Fitting a nanobody to the strands and loops of FlhE

How can a binder cover greasy side chains without stranding the charged ones beside them? That is the problem at this site on FlhE, a flagellar protein from Alcaligenaceae, where isoleucine, methionine and phenylalanine lie among lysine, arginine and glutamate.

The target sequence is MAAHAGDTAWTQEKISAAINHAGRPVMVRYAPIASRPGGDPKPGTAITAVYATREFHGGVLVHSKLCWNGTQRCVPIVAAGVRSKDFNGLDPSRPFYLVHTVQGRGPLAQPLFIKGSVTVWYR

The starting nanobody is QVQLQESGGGLVQPGGSLRLSCAASGSTSGIQAMGWYRQDPGKGRELVALIPTGGRAFYAGSVKGRFTISRDNAKNTVYLEMSSLKPEDTAVYYCNAQALVSDTDIEEFWGQGTQVTVSS

Predicted structure:
Amino acid sequence: MAAHAGDTAWTQEKISAAINHAGRPVMVRYAPIASRPGGDPKPGTAITAVYATREFHGGVLVHSKLCWNGTQRCVPIVAAGVRSKDFNGLDPSRPFYLVHTVQGRGPLAQPLFIKGSVTVWYR
Amino acid sequence: QVQLQESGGGLVQPGGSLRLSCAASGSTSGIQAMGWYRQDPGKGRELVALIPTGGRAFYAGSVKGRFTISRDNAKNTVYLEMSSLKPEDTAVYYCNAQALVSDTDIEEFWGQGTQVTVSS
Repeated sequence: MAAHAGDTAWTQEKISAAINHAGRPVMVRYAPIASRPGGDPKPGTAITAVYATREFHGGVLVHSKLCWNGTQRCVPIVAAGVRSKDFNGLDPSRPFYLVHTVQGRGPLAQPLFIKGSVTVWYR
Repeated sequence: QVQLQESGGGLVQPGGSLRLSCAASGSTSGIQAMGWYRQDPGKGRELVALIPTGGRAFYAGSVKGRFTISRDNAKNTVYLEMSSLKPEDTAVYYCNAQALVSDTDIEEFWGQGTQVTVSS
């Protein structure tokens, strides 16, 4: 879904820390980078859409959510990603978090890494 | 502090192959992933490939099947084997290292870039 004409966006992609335990949430912070296109939202701008994706290898079940500026305002990611307007009107300069919890409990047989991407459109 | 040194860029014909190398030095014990981004003039850097120290690699869709990233943990070095090169692969390729600074935050380190040019 394309954002409105005149909207700007920032994107960050990176890999989580190693996930070694099922049942423990692992957070990854995504924030605008001022030196990149769209990475310096000016005061008074507002979010118009947020897209996020997650990717990992193997057959484990991972519950993920996309959160704005902490973990109090979140939307679930049910498959490979989410497109959301639930953050619209909020400050696009604040960080987003992807929060991942591997289904189950106890140590994993090998570390799991999750690649995430967050794109924030704003005006 | 991490320093990254790329090598292996150059001019190659379409359909050709090239191998990039990137060696990390300095405070390397915190590095959890290394890889490559590329950049056209006037655009942001886009991911090409990332490989975690303990897991399988991730690739951009546009290079999957043509590029292979690998690592030598003993040398703190990653390699990008590029095959079936296209003019669209022409870019400056930047080595990237991602090091943990907290449970939720990653510090990124970048090389100076190496030019890859694919043309007749």

All structures and binding effects here are computed from modelled interfaces, and none is measured. Numbering runs sequentially along each chain rather than following an antibody scheme. Every mutation is made in the nanobody, on the best design so far, called the baseline.

In CDR3, Asp103 grazes target Met27. Is predicted binding gained or reduced with p.Asp103Asn? Neither; it is about unchanged, and the baseline stays. Asparagine is just as peripheral, so the charge probably matters little here. Binder Ile106 picks up a backbone hydrogen bond to target Lys14, without evident benefit.

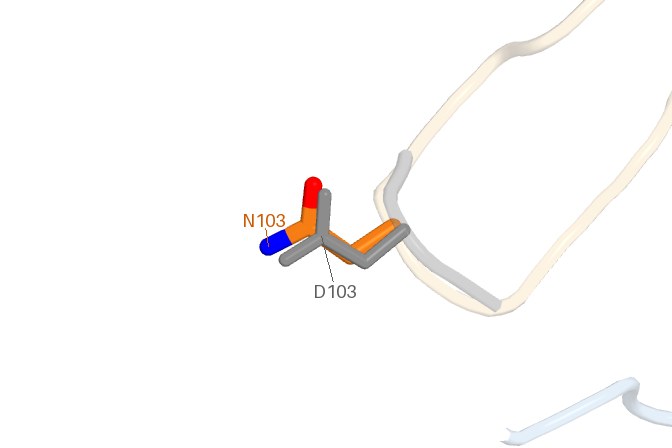
The site of p.Asp103Asn, with the old side chain gray, the new one orange, and no target residue (otherwise blue) close enough to draw. Here and below, any dashes link polar atoms that lie close in one sampled model; the text counts only contacts that most of the models share.

Phe58 in CDR2 nestles among target Ile15, Glu55, Phe56, His57 and Lys115. In CDR3, Thr104 rests on target Met27 and pairs backbones with Arg29, while Ile106 skims target Lys14 and Ile15. Does p.Phe58Met/p.Thr104Leu/p.Ile106Val show enhanced predicted affinity over the baseline? No, it is greatly diminished. No reliable binding arrangement emerges. Losing the well-surrounded ring is a plausible cause, but this variant cannot separate the mutations.

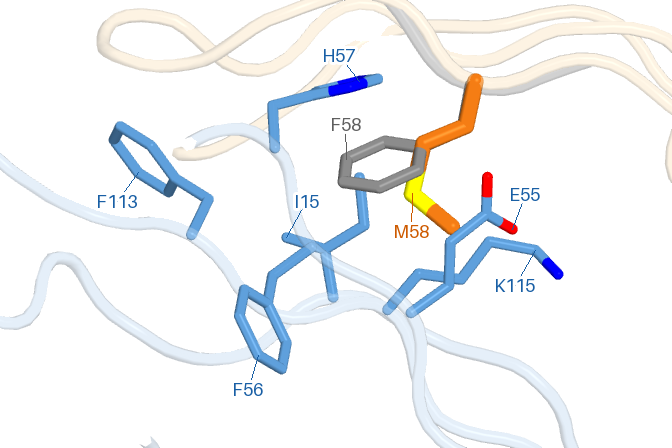
The p.Phe58Met mutation laid onto the earlier pose, near target Ile15, Phe56, His57 and Lys115.

Arg56 in CDR2 leans against target His57. Would p.Arg56Gly be expected to bind better or worse than the baseline? Far better, and it becomes the baseline. Glycine makes a backbone hydrogen bond to that histidine, binder Ala33 and Gln98 now press on target Ile15, and the Ile106 backbone bonds to target Lys14. Shedding a long side chain probably lets the loop settle closer.

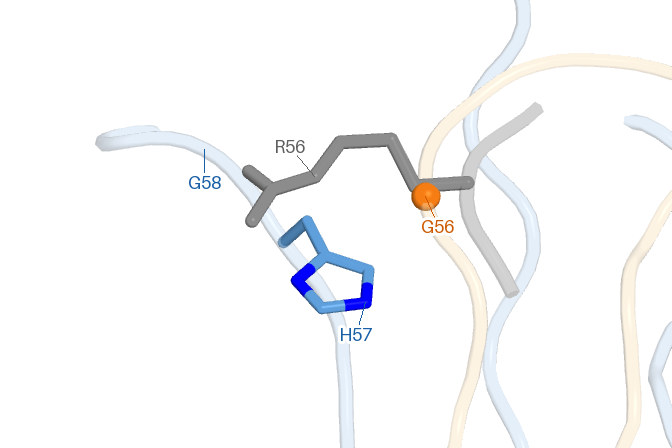
The p.Arg56Gly mutation beside target His57 and Gly58.

Thr53 in CDR2 brushes target Phe113. Is modelled binding gained or reduced with p.Thr53Asp? Sharply reduced, so threonine stays. Aspartate also only brushes the ring. Binder Gln32 and Tyr37 gain hydrogen bonds to the target backbone and Pro52 gains contact with target Ile15, but Gln98 and Ile106 lose their packing there. A carboxylate may be poorly accommodated beside this nonpolar patch.

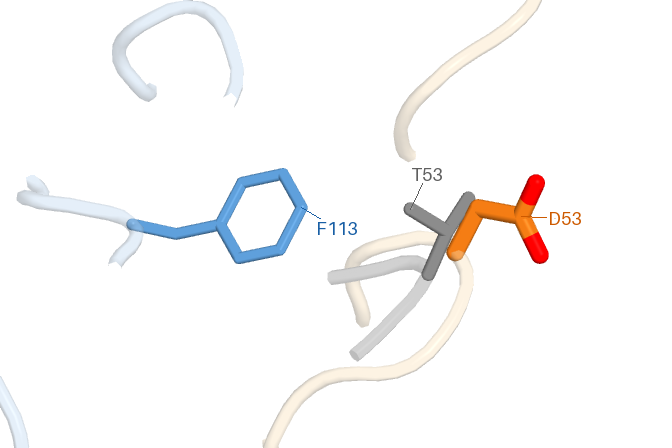
The p.Thr53Asp mutation beside target Phe113.

Leu100 in CDR3 covers target Ala17. Does p.Leu100Thr enhance predicted affinity? No, it diminishes it, and leucine is kept. Threonine makes no lasting contact, probably being too short to reach. Binder Gln98 and Ile106 come off target Ile15, and Ile106 loses its bond to target Lys14, although Tyr37 gains one to the backbone of target Glu13.

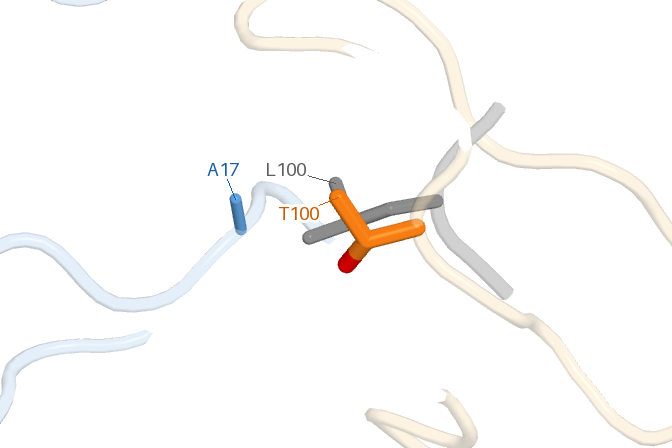
The p.Leu100Thr mutation near target Ala17.

Ala33 in CDR1 sits against target Ile15. Would p.Ala33Ile bind better or worse in the model? Far worse, and the baseline stands. The nanobody has no convincing placement. A gap that suits a methyl group probably cannot take a branched side chain.

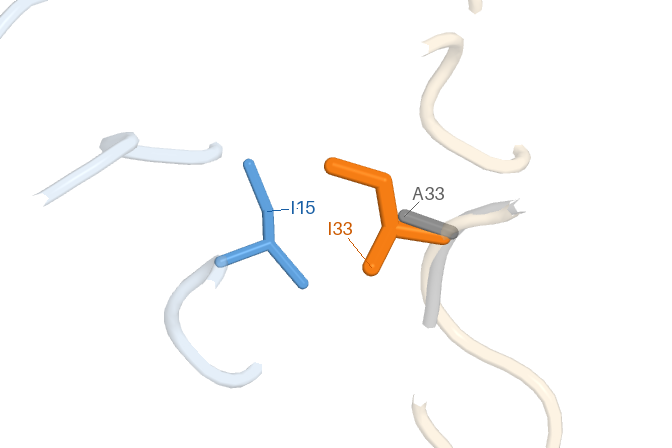
The p.Ala33Ile mutation laid onto the earlier pose, next to target Ile15.

Gln32 in CDR1 now touches target Ala17 and hydrogen-bonds to the Ala18 backbone. Thr104 still meets target Met27 and Arg29, and Ile106 lies on target Ile15 and Ser16, its backbone bonded to Lys14. Is predicted binding gained or reduced with p.Gln32Ser/p.Thr104Gly/p.Ile106Thr? Gained, and all three mutations enter the baseline. Ser32 has no stable partner, Gly104 keeps only the backbone pairing with target Arg29, and Thr106 hydrogen-bonds to target Lys14. Binder Pro52 gains packing on target Ile15. Smaller side chains may ease the fit, though no single mutation can take the credit.

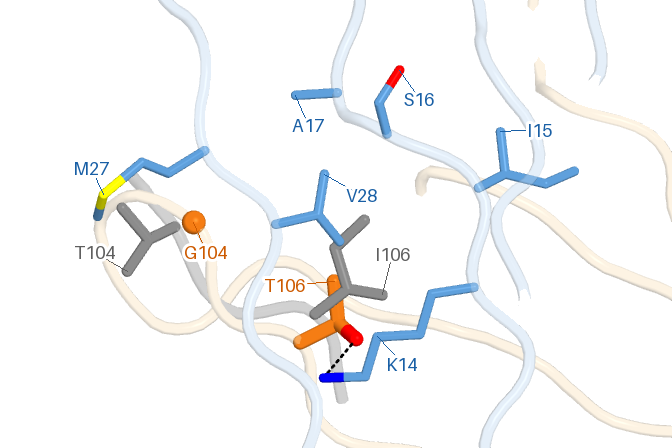
The p.Thr104Gly/p.Ile106Thr mutations near target Lys14, Ile15, Ser16 and Met27.

Ala57 in CDR2 hydrogen-bonds through its backbone to target His57. Does p.Ala57Leu show enhanced computed affinity? No, it is much diminished, so alanine remains. The bond survives, but framework residues Tyr37 and Leu47 lose their hydrogen bond and packing, respectively, with target Glu13. The added bulk may disturb how the nanobody sits.

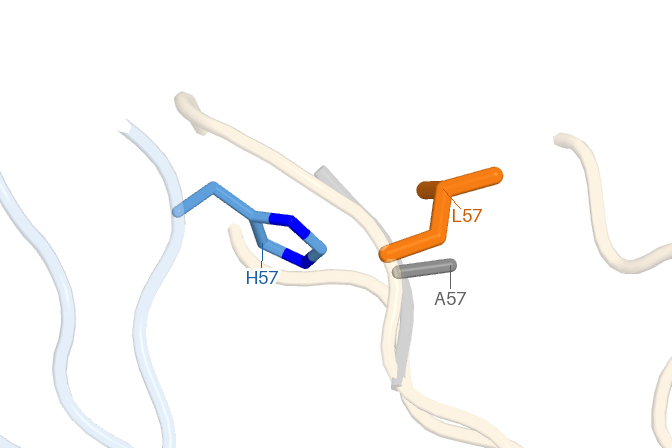
The p.Ala57Leu mutation beside target His57.

Binder Phe58 still lies among target Ile15, Glu55, Phe56, His57 and Lys115. Would p.Phe58Met alone be predicted to bind better or worse? Far worse, and it is dropped. Again no dependable pose appears, so this mutation could by itself account for the earlier triple variant's result. A flexible thioether seems a poor substitute for a flat, rigid ring.

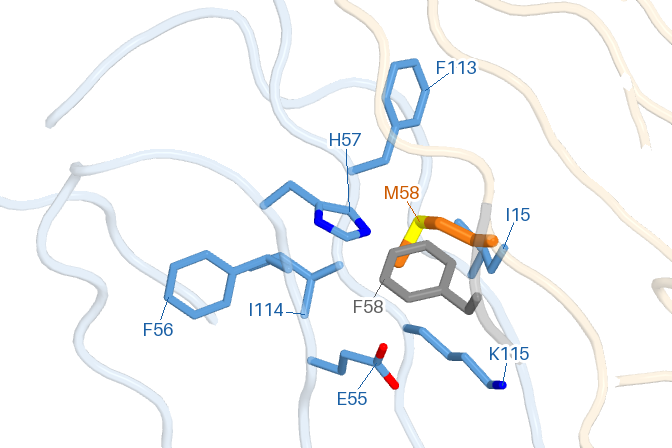
The p.Phe58Met mutation among target Ile15, Glu55, Phe56, His57 and Lys115.

With the same phenylalanine contacts at stake, is predicted binding gained or reduced with p.Phe58Leu? Greatly reduced, and the ring is retained. The nanobody docks differently, with leucine reaching target Phe113 instead of Phe56 while keeping the other neighbours. Together with the methionine result, this suggests that aromatic shape matters beyond greasiness.

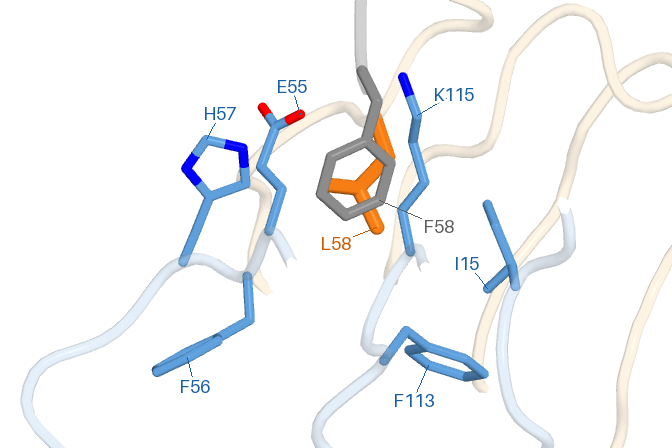
The p.Phe58Leu mutation among target Ile15, Phe56, His57, Phe113 and Lys115.

Binder Ala57 offers target His57 only its backbone hydrogen bond. Does p.Ala57Arg enhance predicted affinity? No, it is heavily diminished, and the baseline holds. The bond persists, and the contacts do not explain the loss. Since leucine also fares badly, size is a likelier cause than charge.

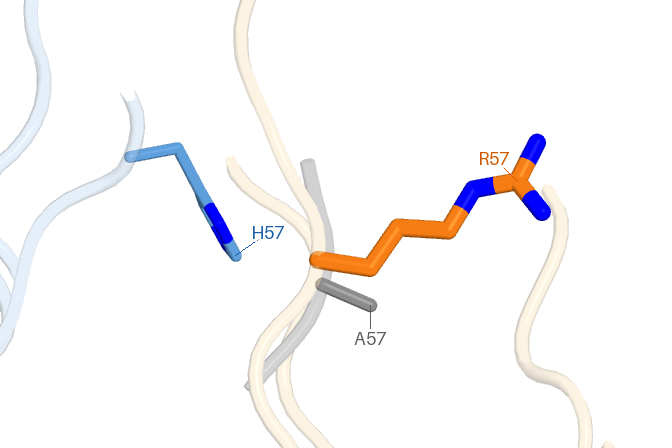
The p.Ala57Arg mutation beside target His57.

Glu108 in CDR3 forms a salt bridge with target Arg36 and lies against target Ile33. Would p.Glu108Phe be expected to bind better or worse? Far worse, so glutamate stays. The nanobody adopts another pose, with the ring on target Ala17. The lost charge pair probably helped to orient the binder.

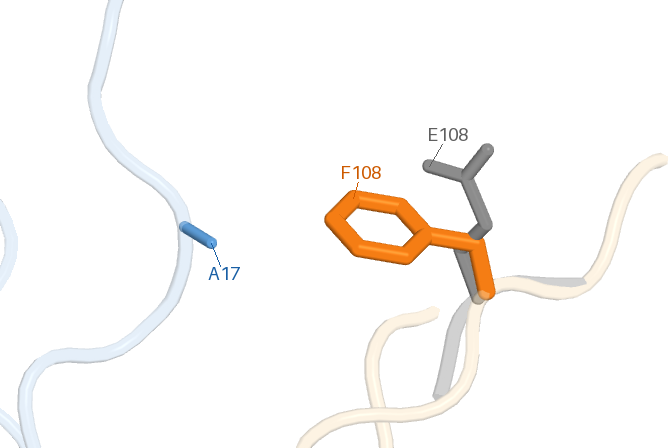
The p.Glu108Phe mutation near target Ala17, with the old binder laid onto the new pose.

Pro52 in CDR2 fits against target Ile15 and Phe113. Is modelled binding gained or reduced with p.Pro52Leu? Strongly reduced, and proline is kept. The pose shifts, and leucine touches only target Phe113. Binder Ala33, Tyr37 and Gln98 lose contacts with target Ile15, Glu13 and Lys14, respectively. Proline's compact ring probably both fits the space and shapes the loop.

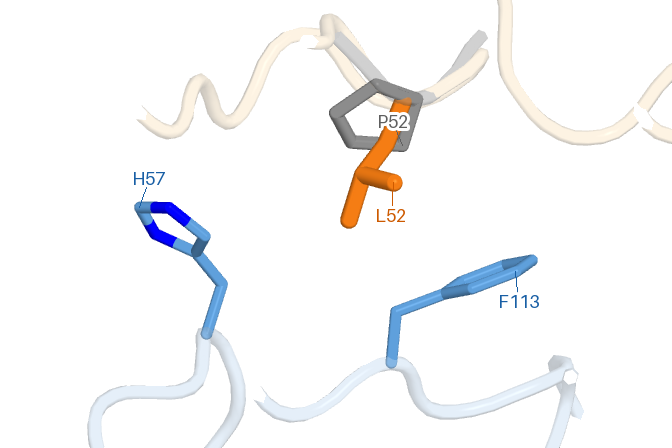
The p.Pro52Leu mutation near target His57 and Phe113, with the old binder laid onto the new pose.

In CDR2, Ile51 and Gly56 now only skirt target Ile15 and His57, respectively. Asp105 in CDR3 forms salt bridges with target Lys14 and Arg29. Does p.Ile51Asp/p.Gly56Asn/p.Asp105Tyr show enhanced predicted affinity? No, it is far lower, and none is adopted. The model cannot place this variant with confidence. Removing the salt bridges, charging a normally buried position or crowding the loop could each be responsible.

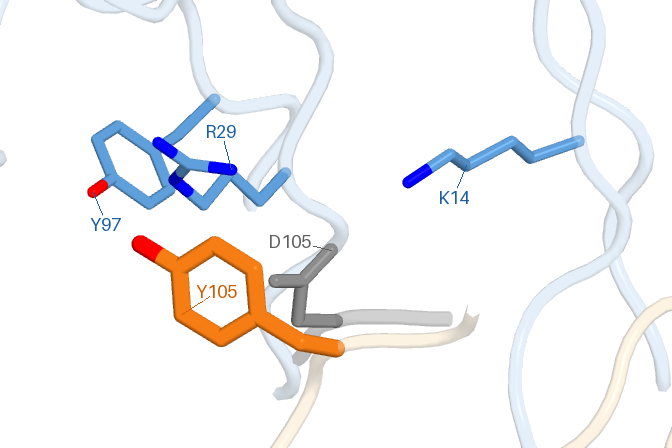
The p.Asp105Tyr mutation laid onto the earlier pose, near target Lys14, Arg29 and Tyr97.

Binder Pro52 still spans target Ile15 and Phe113. Would p.Pro52Phe bind better or worse in the prediction? Far worse, leaving the baseline as it is. No trustworthy pose is found. As with leucine, excess bulk or the loss of proline's backbone constraint is a likely reason.

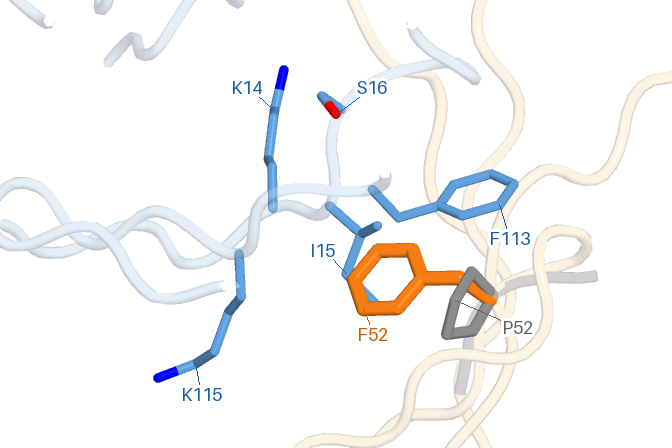
The p.Pro52Phe mutation laid onto the earlier pose, near target Ile15, Phe113 and Lys115.

Gly104 in CDR3 pairs backbones with target Arg29. Is predicted binding gained or reduced with p.Gly104Thr? Gained, and this becomes the baseline. Threonine keeps the pairing and restores contact with target Met27, and its branched side chain may also favor a strand-like backbone. The earlier triple variant's gain therefore probably came from binder Ser32, Thr106 or both.

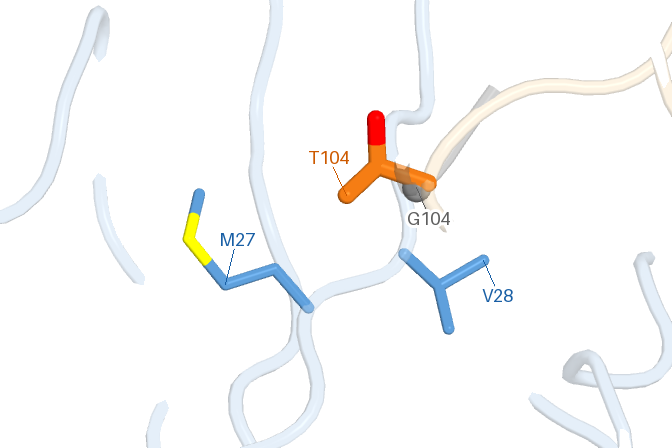
The p.Gly104Thr mutation beside target Met27 and Val28.

The best design overall carries p.Gln32Ser/p.Arg56Gly/p.Ile106Thr. It has a confidently modelled interface and is predicted to bind far better than the starting nanobody.

Its sequence is QVQLQESGGGLVQPGGSLRLSCAASGSTSGISAMGWYRQDPGKGRELVALIPTGGGAFYAGSVKGRFTISRDNAKNTVYLEMSSLKPEDTAVYYCNAQALVSDTDTEEFWGQGTQVTVSS

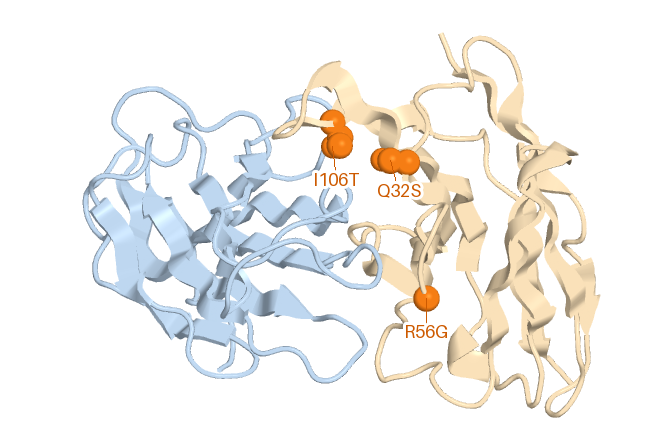
The final complex, with the target pale blue, the binder pale orange and side chains that differ from the start as orange spheres.

What, then, does this target want? The predictions favor a close nonpolar fit around target Ile15, supplied by binder Ala33, Leu50, Pro52 and the aromatic Phe58, with Gln98 bonding to that isoleucine's backbone. Near target His57 they favor small residues, binder Gly56 and Ala57. They also favor the reach of binder Leu100 toward target Ala17, and of Thr104 toward target Met27 while its backbone pairs with Arg29.

Around this core, the favored design pairs acids with the target's bases: binder Asp105 with Lys14 and Arg29, and binder Glu108 with Arg36, though only Glu108 is tested alone. Binder Tyr37 and Thr106 add hydrogen bonds to target Glu13 and Lys14. The predictions argue against bulk at binder positions 33, 52 and 57, arginine at 56, aspartate at 53, a shorter side chain at 100, and giving up the ring at 58 or the acid at 108.